Scientist: The target is the CesT family type III secretion system chaperone from Paraburkholderia strydomiana.

Target sequence: MDIDYYRPLIEALCATVGLPDADHMLDKRLIKVEGFDIRLDHFNDDTGLHIVFELGAVAPERMLDMYRLMLEANVLVYAQDKAQLGVDRGTGNSVLLVRAELPELTGETLADLLAHYAKHGRYWQQNIFRATDGQYQAVVSDASVWIRA

Starting minibinder: SFEEKFEEFLRNIEEAFRNGANPSDISLIGSQAFVLIRARKKMATPEMLEKLKAIKKKYEGDEKNKKLKDILDEVIEAFEQ

Structure prediction before any mutation:
Amino acid sequence: MDIDYYRPLIEALCATVGLPDADHMLDKRLIKVEGFDIRLDHFNDDTGLHIVFELGAVAPERMLDMYRLMLEANVLVYAQDKAQLGVDRGTGNSVLLVRAELPELTGETLADLLAHYAKHGRYWQQNIFRATDGQYQAVVSDASVWIRA
Amino acid sequence: SFEEKFEEFLRNIEEAFRNGANPSDISLIGSQAFVLIRARKKMATPEMLEKLKAIKKKYEGDEKNKKLKDILDEVIEAFEQ
């Protein structure tokens, strides 16, 4: 609380990736990494950093199946990871939320973390959120039946 | 295509066994497995199952990568159904 971890980290990130204007990134709170939109959420009294990858909206008729799929993936895939799937209440968009601790990051490790989870976000977009109707139905219809007994 | 996703999974999980994987790499492989398991209906082939079993046999003595072994076992079990 007497140490500002956030500004120095963002300055280090910009230096690492060759971006010229850390003040702009601090003000915008939104960046693109490898073509993927990312939001950075940080509160002054918290060492936590929330990194939010926007996955997209879900059509109303798909919400039940899609949100069930996301909940199942959280249990099966992300249970021991710092990432989780969710829905942003403010926008209604599905997101991949990654939690990190500011003191544990450098500009380089933050850049690596962003690049790694951008691959996760893109994978979900390509294979689930932007899948054709046939591909989508194959994934969601079997998901509710595939439960390990 | 399903076949392309399957081959990507094989490459990634074998690379992870050989070279080690951080937690983020393991979760990405888990996401791939999750998609393959759910989309396998009518797409999985005996040849794919044999490839999965070959990797399992190749790394059965590995004691360092329990989570990868668990992921692989789940995919194999699903493909056997």

Colleague: All the structures and binding changes here are a model's predictions, not measurements.

Scientist: The first trial is F34W/R40H, in the binder's second helix. How does it fare?

Colleague: It scores below the starting design, which remains the parent. One swap enlarges an aromatic ring and the other largely removes a positive charge, but neither design is placed reliably on the target, so contacts can't explain the drop.

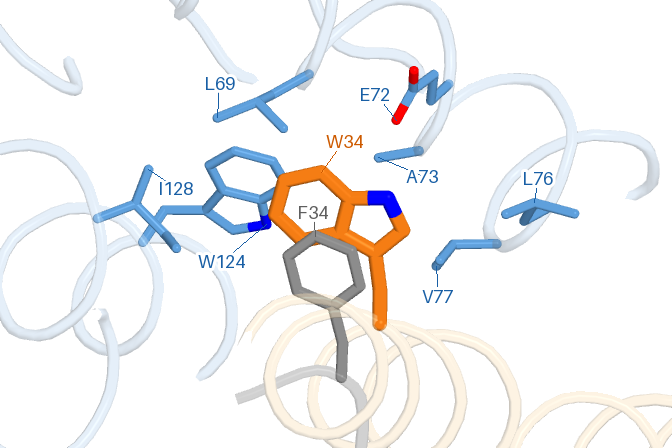
F34W with target L69, E72, L76 and W124, showing the old side chain in gray, the new in orange and target residues in blue. In every panel, a dashed line is a polar contact in that particular model; the text counts only contacts that most of the models share.

Scientist: What about S31N/E74I, in the second and fourth helices?

Colleague: Predicted binding is reduced. Position 31 stays polar and 74 trades an acid for a hydrophobic branch, with no dependable binding position emerging.

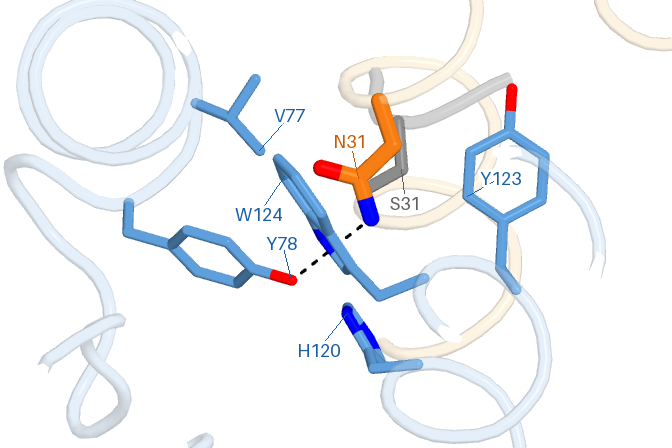
S31N with target V77, Y78, H120 and Y123.

Scientist: And S31Y/V35L, which enlarges two side chains a turn apart?

Colleague: That is inferior by the score. Despite the added nonpolar surface, the binder's placement stays uncertain.

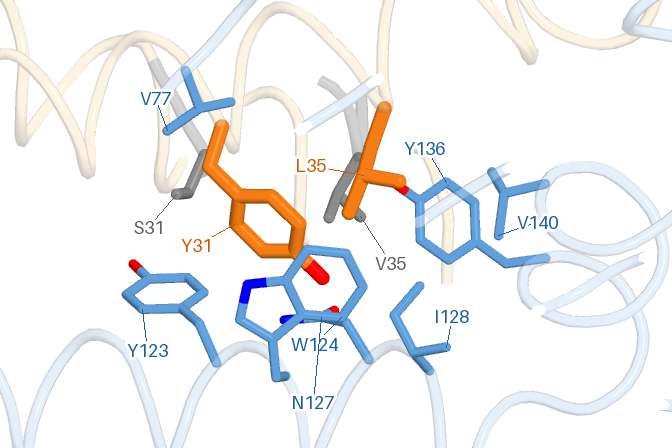
S31Y/V35L with target V77, Y123, W124 and I128.

Scientist: Suppose F34W comes with Q81E, at the binder's tail?

Colleague: It is less likely to bind, by the model. Both pairs containing W34 fall short, which casts suspicion on tryptophan there, though it is never tested alone and there are no reliable contacts to inspect.

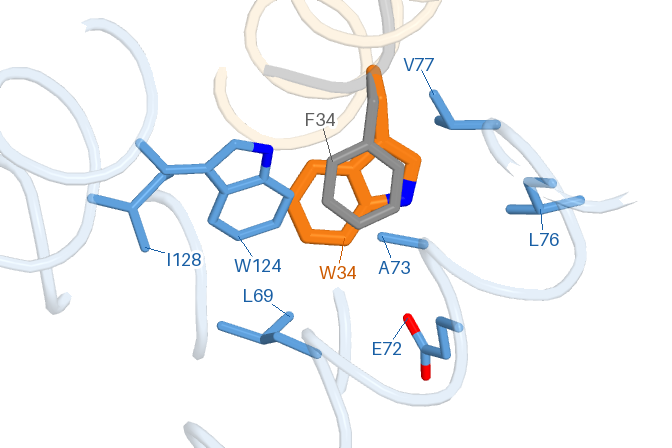
F34W with target L69, A73, L76 and V77.

Scientist: What does D25T/L28V do, early in the second helix?

Colleague: It is predicted to impair binding. Both new residues branch close to the backbone, which helices tend to disfavor, but without a settled complex that reason is a guess.

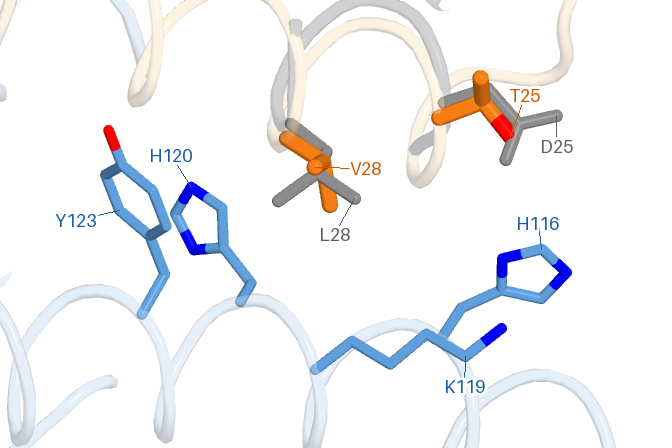
D25T/L28V with target H116, K119, H120 and Y123.

Scientist: How about V35T/A78M?

Colleague: Predicted binding is essentially unchanged. A hydroxyl at 35 and a longer side chain in the fourth helix leave the docking unresolved, and the parent stays.

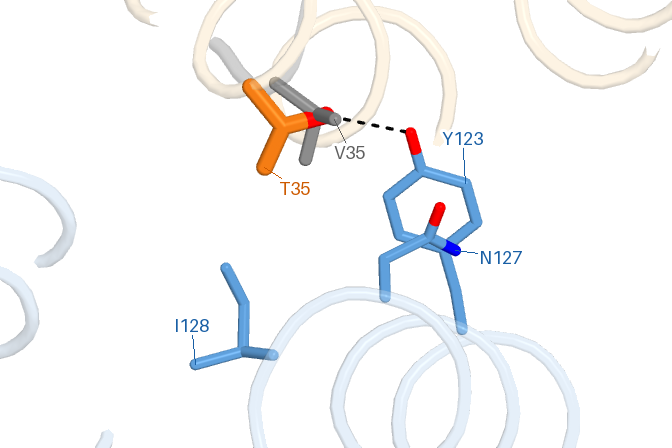
V35T with target Y123, N127 and I128.

Scientist: And L28M/Q32P?

Colleague: It scores below the parent. Proline lacks the backbone hydrogen that a mid-helix residue normally donates, so it may distort the second helix. There is no trustworthy interface to check that against.

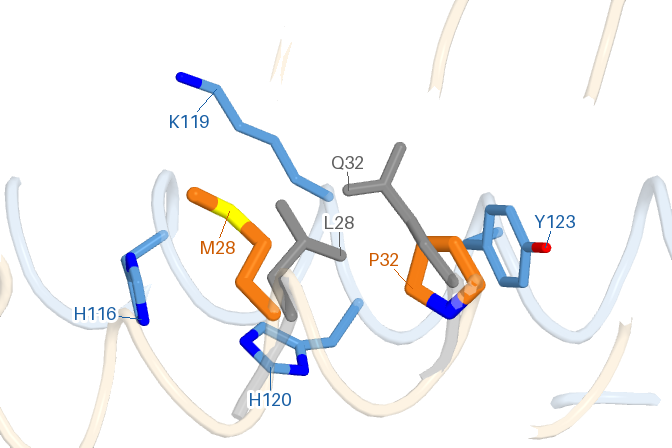
L28M/Q32P with target H116, K119, H120 and Y123.

Scientist: What happens with two new charges, S24E/L28R?

Colleague: Predicted binding is reduced. Opposite charges a turn apart can stabilize a helix, but the model still can't settle where this one sits, so the cause is unclear.

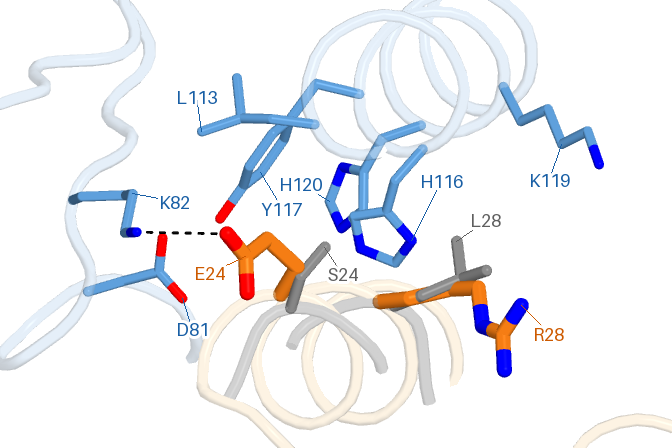
S24E/L28R with target D81, H116, K119 and H120.

Scientist: And two aromatic rings, L28Y/V35F?

Colleague: That scores far above the parent and replaces it. The binder now has a well-defined position. Its Y28 lies against target K119, H120 and Y123, while its F35 nestles among target Y123, W124, N127, I128 and V139. Two turns apart, the rings share one face of the helix and plausibly anchor it on this aromatic-rich surface. Neither can take the credit alone.

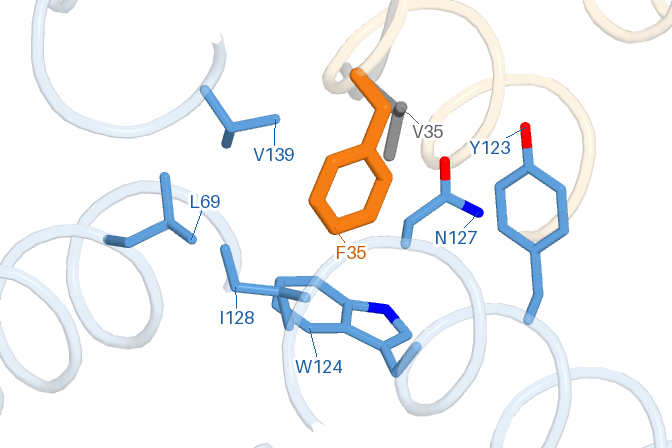
V35F with target Y123, W124, N127, I128 and V139.

Scientist: What does K67E/E77I do in the fourth helix?

Colleague: It scores about level with the parent, which stays. Binder K67 and E77 only graze the target's tail, around R148, and their replacements make no lasting contact. Binder E74 also loses its salt bridge to target R148, and binder S24 its hydrogen bond to target H120, suggesting that neither link is essential.

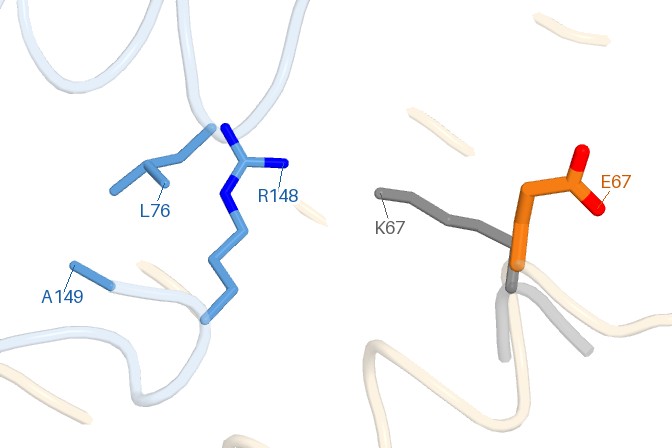
K67E with target L76, R148 and A149.

Scientist: How does Y28W/R40L compare?

Colleague: It is inferior by the score. Binder W28 touches the same three target residues as the tyrosine, while L40 gives up arginine's salt bridge to target D142 and gains nothing. Binder S24 and S27 also lose contact with target H120 and Y78, respectively. The missing charge pair or a shift caused by the larger ring could be responsible.

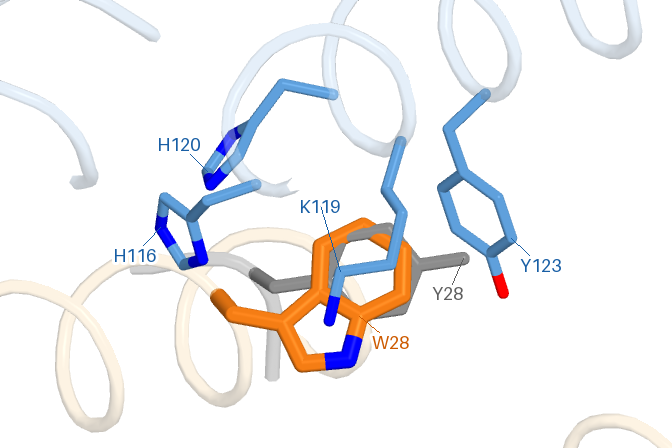
Y28W with target K119, H120 and Y123.

Scientist: What about S31L/E74Q?

Colleague: Predicted binding is improved, and this becomes the parent. Binder S31 hydrogen-bonds to target Y78, whereas leucine reaches V77, H120, Y123 and W124, a largely nonpolar patch that should suit it. Binder Q74 stays against target I147 and R148, exchanging the salt bridge for a hydrogen bond to R148's backbone. Binder S24 moves from target H120 to H116, and binder K42 meets target A138. Better filling at 31 is a reasonable inference, though the swaps aren't separated.

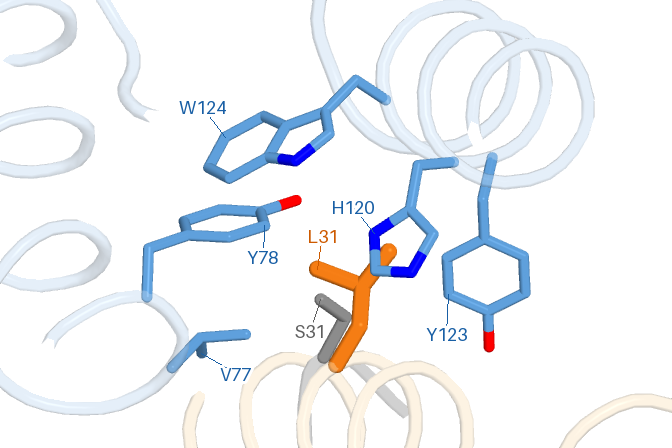
S31L with target V77, Y78, H120, Y123 and W124.

Scientist: And K5P/S24Q, in the first and second helices?

Colleague: It is more likely to bind, by the model, so both swaps carry forward. Binder K5 packs against and hydrogen-bonds to target N127, while proline merely brushes that residue and Y123. Binder Q24 rests on target H116, as the serine does. The new contacts are elsewhere: binder S1's backbone hydrogen-bonds to target Q135, and binder F2 leans on it too. Proline may reposition the start of the chain, but the swapped residues' own contacts don't explain the gain.

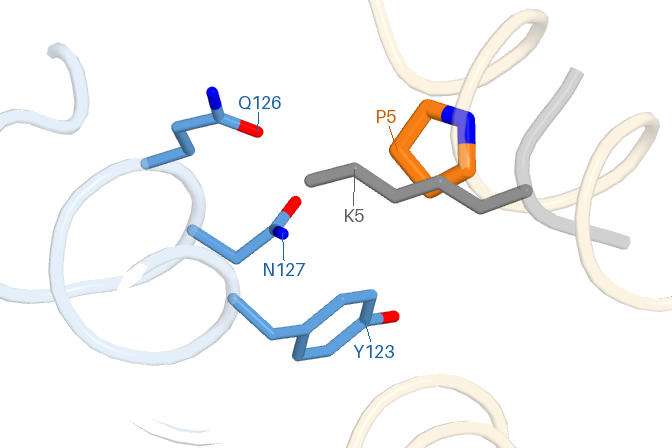
K5P with target Y123, Q126 and N127.

Scientist: What comes of S1G/A39R?

Colleague: It is predicted to impair binding. Where alanine skims target A138 and V139, binder R39 presses against both and hydrogen-bonds to target N127. The fourth helix also gains links to target R148. However, binder G1 and F2 both lose hold of target Q135. Arginine may crowd the binder's first residues away; in any case, added contacts don't guarantee a higher score.

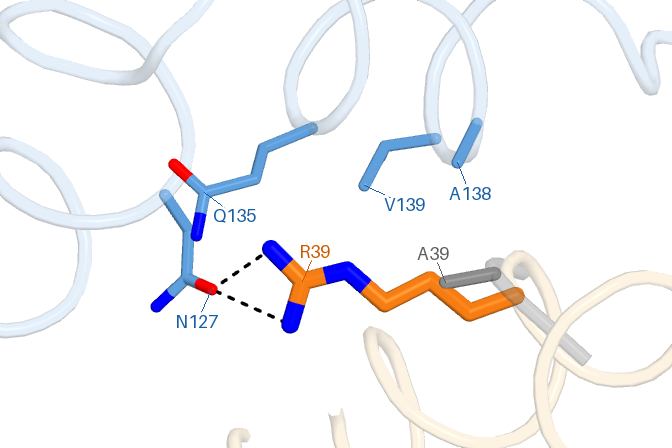
A39R with target N127, Q135, A138 and V139.

Scientist: And G30L/F35M, in the middle of the second helix?

Colleague: Predicted binding is about the same, so the parent is kept. Binder L30 covers target V77 and I147, where glycine hardly reaches V77. Binder M35 retains target Y123, W124 and I128 but loses N127 and V139. A gain may offset a loss, or methionine may simply be an adequate hydrophobic substitute.

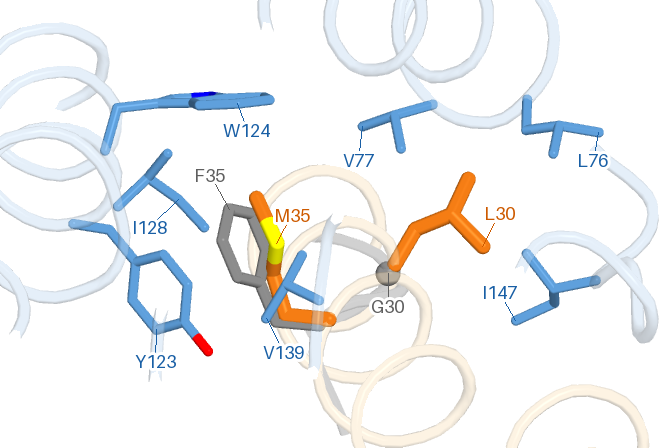
G30L/F35M with target V77, Y123, W124, I128 and I147.

Scientist: What if S1G is paired with S27V?

Colleague: The score holds roughly steady, and the parent stays. Binder V27 replaces serine's hydrogen bonds to target D81 and H120 with packing against Y78 and D81, so this spot seems to accept either chemistry. Binder G1 keeps the backbone bond to target Q135 this time, hinting that A39R was the larger problem in the earlier pair.

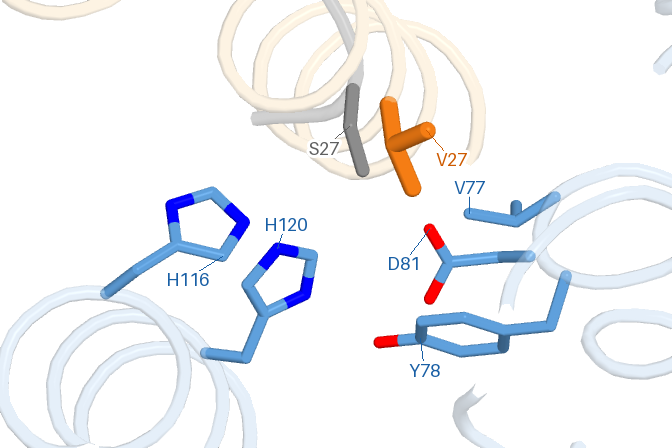
S27V with target Y78, D81 and H120.

Scientist: How does L31V/R38Q fare?

Colleague: It scores far below the parent. Of leucine's four target partners, the shorter V31 keeps only Y123. Binder Q38 still lies against target L69 and V139, but loses arginine's salt bridge to E72 and its hydrogen bonds to the backbone of V139 and D142. Hydrophobic filling and a polar anchor disappear together, and either or both could account for the fall.

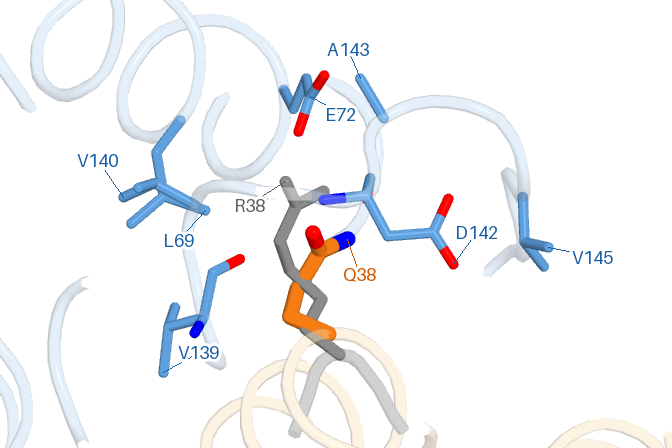
R38Q with target L69, E72, V139 and D142.

Scientist: Which design comes out best overall?

Colleague: The one carrying K5P/S24Q/L28Y/S31L/V35F/E74Q. It scores far above the start, with a confidently predicted interface.

Final sequence: SFEEPFEEFLRNIEEAFRNGANPQDISYIGLQAFFLIRARKKMATPEMLEKLKAIKKKYEGDEKNKKLKDILDQVIEAFEQ

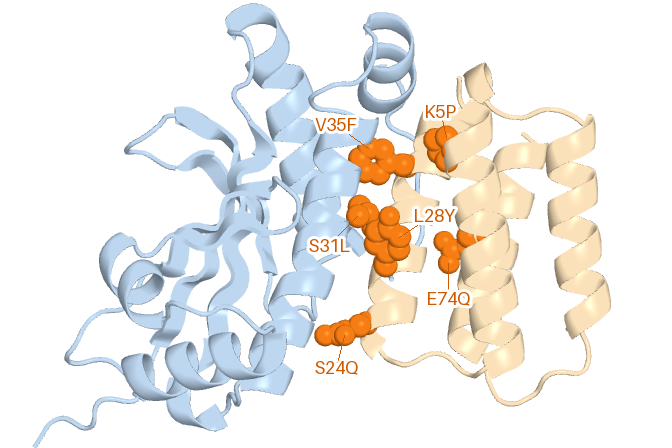
The whole final complex, with the target pale blue, the binder pale orange and side chains that differ from the start as orange spheres.

Scientist: So what does this target want from a binder?

Colleague: The predictions favor a helix with one large hydrophobic face. On the binder, that means tyrosine at 28 against target K119, H120 and Y123, leucine at 31 between target V77 and W124, and phenylalanine, or possibly methionine, at 35 by target W124 and I128. The original F34 covers target L69, A73, L76 and V77, and I37 meets target W146.

Beside that face, they favor arginines at binder 38 and 40, paired with target E72 and D142. At the edges, the binder's first two residues reach target Q135, while positions 27, 67 and 77 appear tolerant.

The modelled results argue against shortening 31, removing either arginine, crowding 39, putting tryptophan at 28 or 34, or placing proline mid-helix. Every swap came with a partner, so each single-position preference remains an inference.